The binder covers a largely hydrophobic surface where a helix lies beside strands, with charged side chains along one edge. This surface belongs to the target, a putative Se/S carrier protein-like domain-containing protein from Peptoniphilus.

Target sequence: MSEKVVIVTFESVTDAMAMEEAVKGSGLNGMLIPLPDELSAGCGYAWKHVLAEREPLEALIGEKALDYDKLLEWER

Starting binder, a 94-residue minibinder: NNMPLTKKDKKYIRKVIKEALEVMKNAGGMSAEEVEEKMKKLKEKLEPLKGNALVRLLMGFLDPFVDAKKEGPGDDDQLLLYRHMLKRFKKEFN

Predicted structure:
């Protein structure tokens, strides 16, 4: 069974680090990963997040005004 | 709420980042407690500059590395990722 997750991409390493800080402070579940080659974006890092938490993640992004490039559902 | 950094401050911060990168490079041969203590000392060096937002982000970023080291040998890919990210982040202080 493949796992479906939320992937957030970034234009800068600073944005990726800010995402990790905000999410770790929130108790939501995700981690930084190398950007999958298929997504070919930005700074080469992505945030991988549990799919069930997509809505609270989006709320956190808005609340903290976190910058990102793309937010998408990804199956690997 | 973003203290400006002098050129001397930026040079000092880059030196501390280089020290952090060396700890990360050598972490495989260190206990989690040793890594944690070394990162704590590096954060203490940055404390006088924590009025700057990038410095606060740097100080906070050393914690995830320690946490990943505590998770054990299965997190080597995460440790490498954090090291590569910090190497690129250093350029913010050029």

All structures and binding effects here are computed, so experiments might show something different.

The binder's third helix sets Leu57 and Phe61 against target Met17. Its fourth helix reaches target Val13, Met17 and Glu20, along with the strand residues Leu32, Ile33, Pro34 and Tyr45. Each design swaps one or two binder residues in the parent sequence, meaning the best sequence so far, and swaps carry forward only when they improve on it.

## Tyr82 to His

With Tyr82 to His, the binder's predicted hold on the target loosens sharply. In the fourth helix, tyrosine lies against target Glu20 and hydrogen-bonds to it. The histidine design yields no reliable bound structure, so its contacts cannot explain the loss.

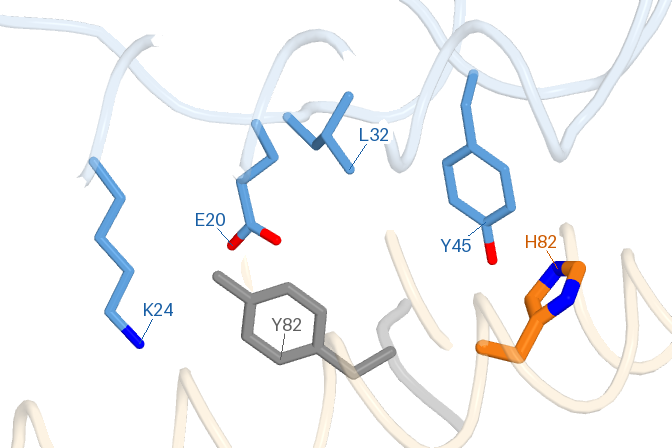
Tyr82 to His, with the old side chain in gray, the new one in orange, and target Glu20, Lys24, Leu32 and Tyr45 in blue. Throughout, dashed lines are the polar contacts of just the one model drawn; only those that persist from model to model count as bonds in the text.

## Met85 to Leu

If Met85 is swapped to Leu, binding is expected to weaken greatly. Methionine extends from the fourth helix to target Val13, Leu32 and Tyr45. Leucine keeps Val13 and Tyr45 but trades Leu32 for Met17, suggesting that a flexible, unbranched chain fits better between the target's helix and strands.

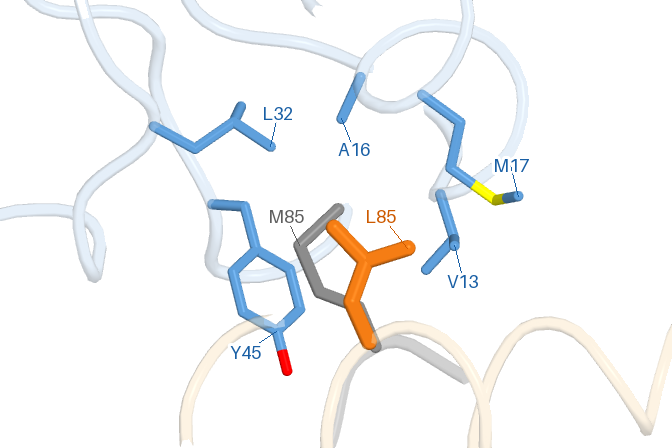
Met85 to Leu among target Val13, Ala16, Met17, Leu32 and Tyr45.

## Leu81 to Ile

The binder is modified through Leu81 to Ile, and its predicted affinity falls. This fourth-helix leucine touches target Leu32, Ile33, Pro34 and Tyr45. Isoleucine retains only Pro34 and Tyr45, while binder Met85 picks up target Met17. Reduced coverage of the strand may matter in this parent sequence.

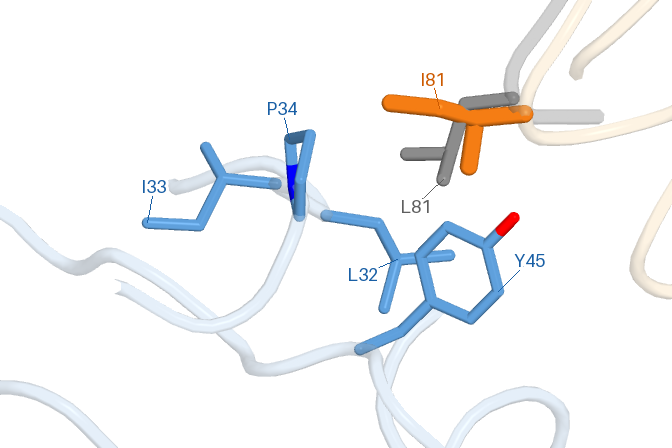
Leu81 to Ile beside target Leu32, Ile33, Pro34 and Tyr45.

## Met85 to Leu and Arg88 to Val

Let's talk about Met85 to Leu paired with Arg88 to Val. The pair badly hurts predicted binding. Both original residues rest on target Tyr45, and the new design cannot be placed with confidence. Leu85 is already costly alone, so valine's share is unknown.

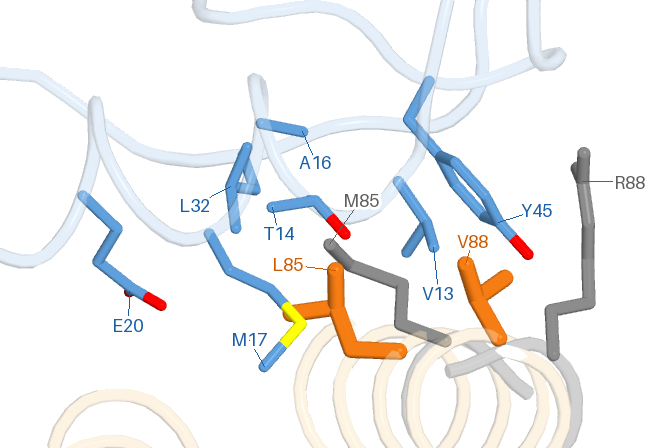
Met85 to Leu and Arg88 to Val, overlaid on the parent's pose near target Val13, Met17, Leu32 and Tyr45.

## Leu54 to Ile

With Leu54 to Ile, the modelled hold becomes much looser. Leu54, in the third helix, only grazes target Thr14, and no dependable complex emerges with isoleucine. So faint a contact does not explain so large an effect.

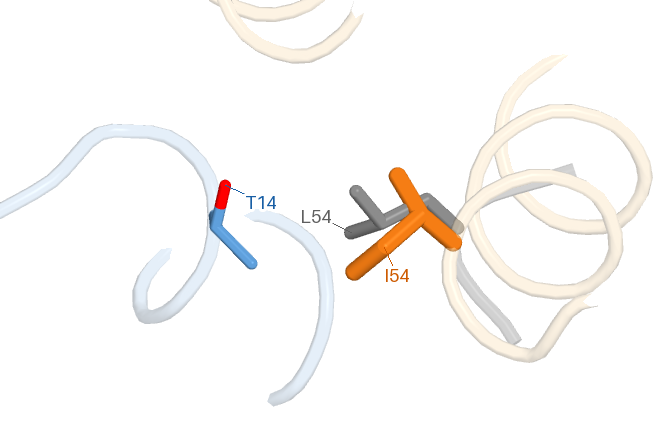
Leu54 to Ile, overlaid on the parent's pose near target Thr14.

## Phe61 to Leu

If Phe61 to Leu is introduced, binding is predicted to weaken severely. The phenylalanine ring presses against target Met17, whereas the leucine design has no clear docking position. Aromatic rings pair well with methionine's sulfur, an interaction that leucine may be unable to replace.

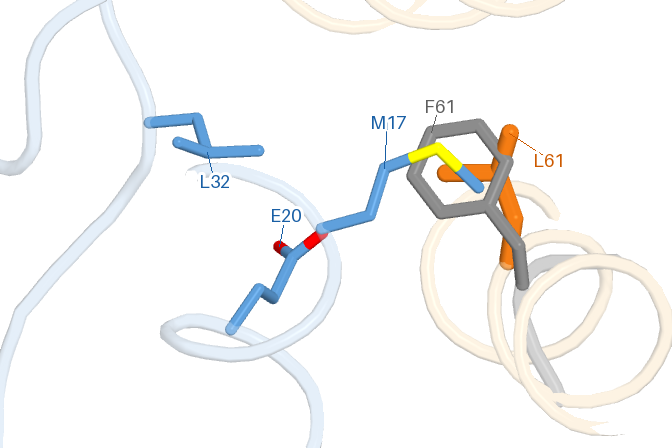
Phe61 to Leu with target Met17, Glu20 and Leu32.

## Gln78 to Arg and Phe89 to Arg

The fourth helix changes through Gln78 to Arg and Phe89 to Arg, and computed affinity drops steeply. Gln78 hydrogen-bonds to the backbone of target Leu32, and Phe89 covers target Val13 and Met17. The arginines' contacts are uncertain. Charge on a hydrophobic patch is plausibly costly, but neither swap is tested alone.

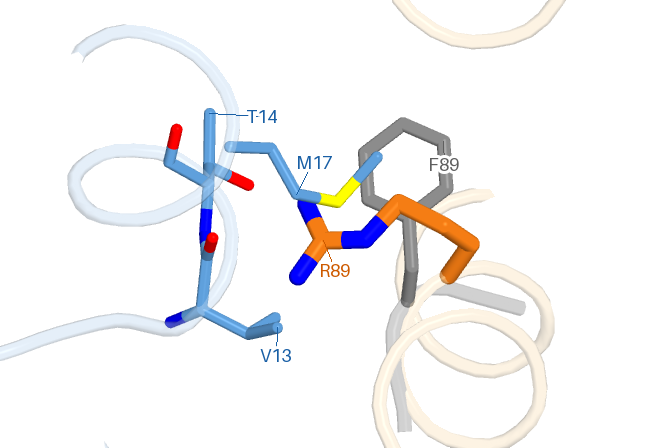
Phe89 to Arg, overlaid on the parent's pose near target Val13, Thr14 and Met17.

## Leu57 to Lys and Leu81 to Arg

Consider Leu57 to Lys together with Leu81 to Arg. They do great harm to predicted binding. Leu57 meets target Met17 and Leu81 meets the strands around target Pro34, but the charged design gives no trustworthy arrangement. Either charge may resist giving up water for these nonpolar partners.

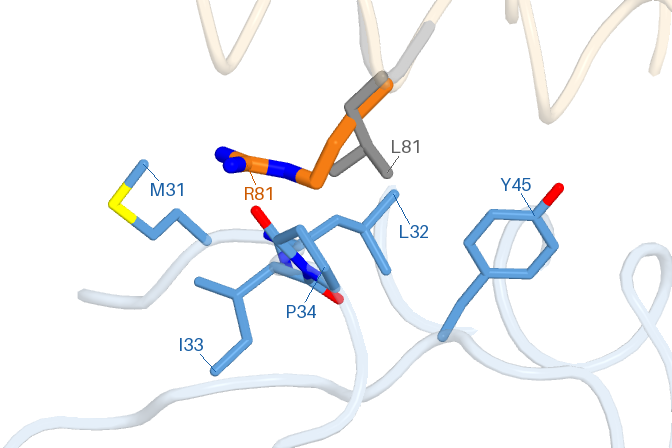
Leu81 to Arg, overlaid on the parent's pose near target Met31, Leu32, Ile33, Pro34 and Tyr45.

## Arg88 to Lys

With Arg88 to Lys, the predicted hold tightens greatly. Arginine leans from the fourth helix onto target Tyr45. Lysine keeps that contact, adds target Val13 and hydrogen-bonds to the backbone of Cys43 in a target loop. The charge is unchanged, so the gain probably comes from how the slimmer side chain fits. Lys88 joins the parent sequence.

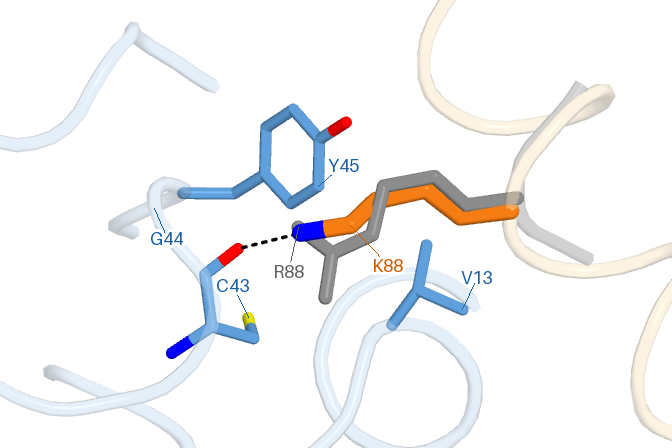
Arg88 to Lys with target Val13, Cys43, Gly44 and Tyr45.

## Phe61 to Trp and Leu81 to Phe

If Phe61 to Trp and Leu81 to Phe are introduced together, binding is expected to be far weaker. The original residues fit against target Met17 and the strands, respectively, while the bulkier design has no convincing bound position. Crowding at either site is a possible cause.

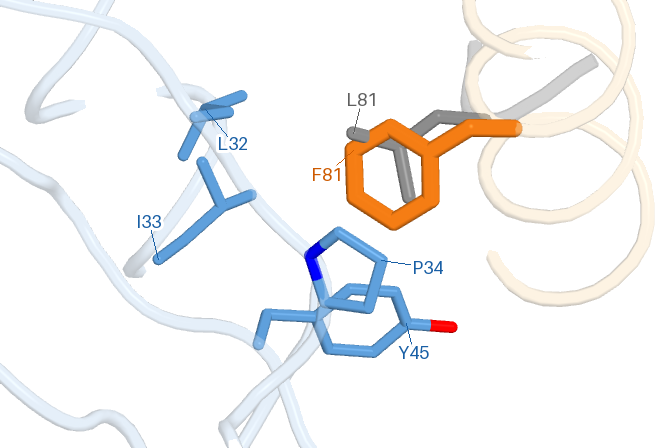
Leu81 to Phe beside target Leu32, Ile33, Pro34 and Tyr45.

## Leu81 to Val

The binder is altered through Leu81 to Val, and its predicted affinity holds about steady. Valine keeps target Pro34 and Tyr45 but gives up Leu32 and Ile33, and binder His84 loses a hydrogen bond to target Tyr45. Isoleucine sheds the same strand contacts in the starting binder and does suffer, so those contacts alone do not decide the outcome. The parent sequence keeps leucine.

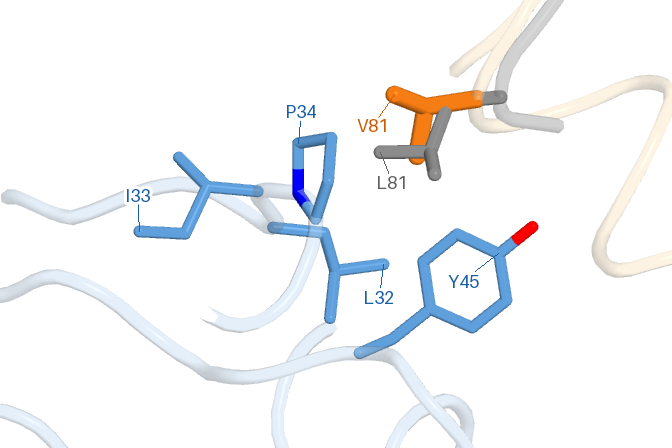
Leu81 to Val beside target Leu32, Ile33, Pro34 and Tyr45.

## Phe61 to Ala

Let's turn to Phe61 to Ala. It hurts modelled binding severely. A methyl group replaces the ring that covers target Met17, and the binder's placement becomes uncertain. As with leucine here, the loss suggests that the broad aromatic face matters.

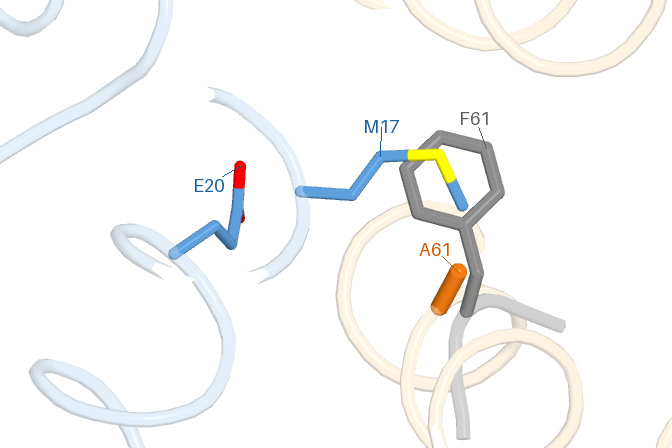
Phe61 to Ala with target Met17 and Glu20.

## Gln78 to Leu

With Gln78 to Leu, the computed hold loosens greatly. Glutamine's amide hydrogen-bonds to the backbone of target Leu32, which a leucine side chain cannot do. That bond may help position the fourth helix, although there is no reliable structure of the new design to check.

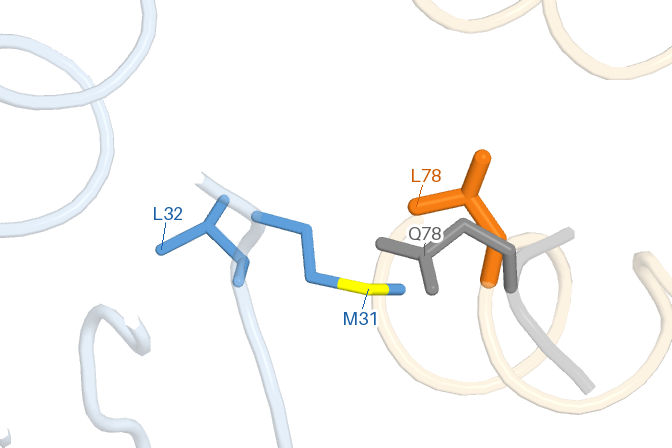
Gln78 to Leu, overlaid on the parent's pose near target Met31 and Leu32.

## Pro64 to Arg

If Pro64 is swapped to Arg, binding is predicted to improve. Proline, in the third helix, touches target Glu20. Arginine also reaches target Lys24 and forms a salt bridge with target Glu21. Elsewhere, binder His84 loses its hydrogen bond to target Tyr45, and binder Met85 loses contact with target Ala16. The charge pairing seems to outweigh these losses, and removing proline may also steady the helix. Arg64 joins Lys88 in the parent sequence.

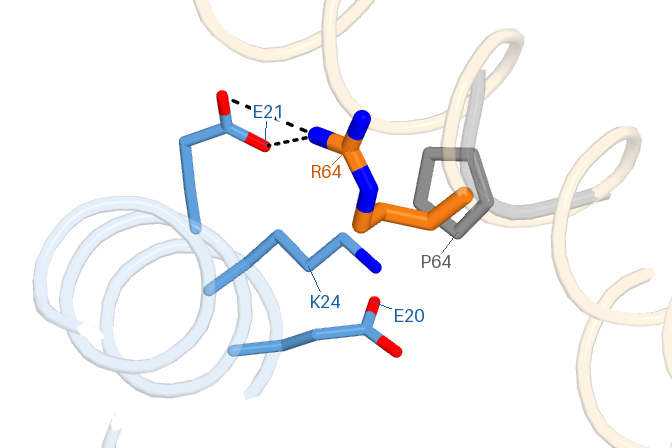
Pro64 to Arg with target Glu20, Glu21 and Lys24.

## Glu92 to Leu

The fourth helix is modified through Glu92 to Leu, and predicted affinity stays about level. A hydrogen bond to target Thr14 gives way to a glancing touch. In possible compensation, binder Leu57 gains contact with Thr14, and binder His84 packs against and hydrogen-bonds to target Tyr45. Glu92 stays.

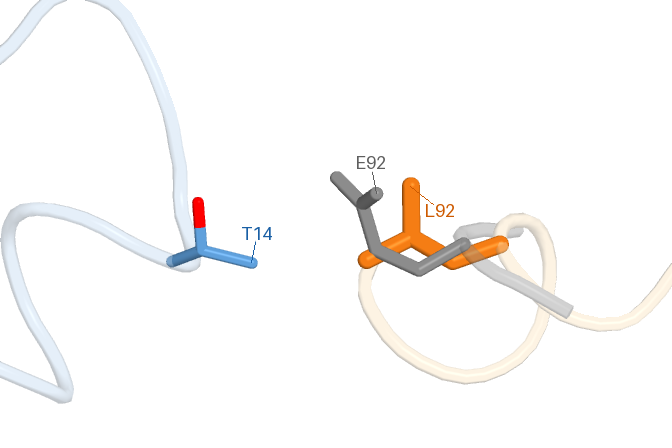
Glu92 to Leu near target Thr14.

## Leu81 to Ile and Tyr82 to His

Let's talk about Leu81 to Ile combined with Tyr82 to His. The pair helps predicted binding, and both swaps are kept. Ile81 retains target Leu32, Ile33, Pro34 and Tyr45, His82 preserves the packing and hydrogen bond with target Glu20, and binder Met85 regains target Ala16.

Each swap is unfavorable alone in the starting binder. The neighbors may accommodate each other, or Arg64 and Lys88 may change how they sit. These designs do not separate the two explanations.

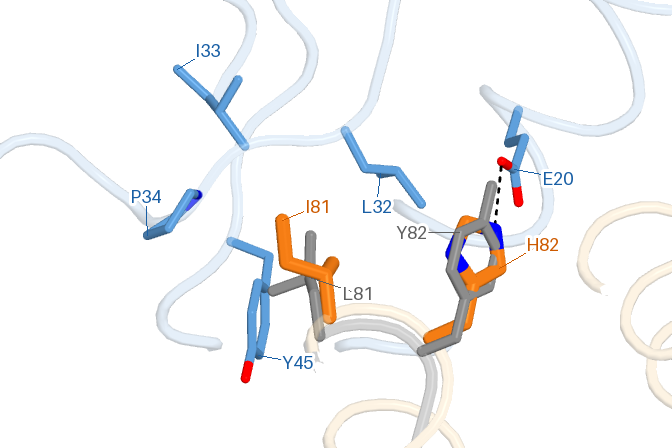
Leu81 to Ile and Tyr82 to His with target Glu20, Leu32, Ile33, Pro34 and Tyr45.

## What the target asks of a binder

The best design overall carries Pro64 to Arg, Leu81 to Ile, Tyr82 to His and Arg88 to Lys. It is predicted to bind far better than the start, with a confidently modelled interface.

Final sequence: NNMPLTKKDKKYIRKVIKEALEVMKNAGGMSAEEVEEKMKKLKEKLEPLKGNALVRLLMGFLDRFVDAKKEGPGDDDQLLIHRHMLKKFKKEFN

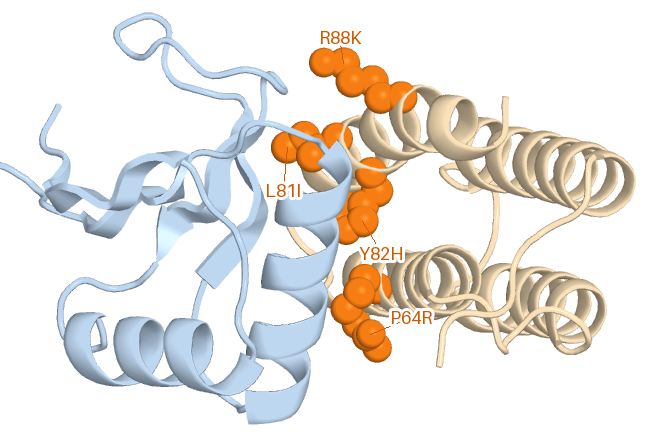
The final complex, with the target in pale blue, the binder in pale orange and side chains that differ from the start as orange spheres.

The predictions favor a hydrophobic center on the binder: Phe61 on target Met17, flanked by Leu57 and Phe89, flexible Met85 between the target's helix and strands, and an aliphatic residue at 81 against target Pro34 and Tyr45. Around it, they favor Gln78 and Lys88 bonding to the target backbone, Arg64 pairing with target Glu21, and a hydrogen-bonding ring at 82 facing target Glu20. The best choices at 81 and 82 depend on the surrounding sequence.

They disfavor shrinking Phe61, putting leucine at 78 or 85, and putting isoleucine at 54. Charges or larger rings in the hydrophobic center also look unfavorable, though that evidence comes only from paired swaps.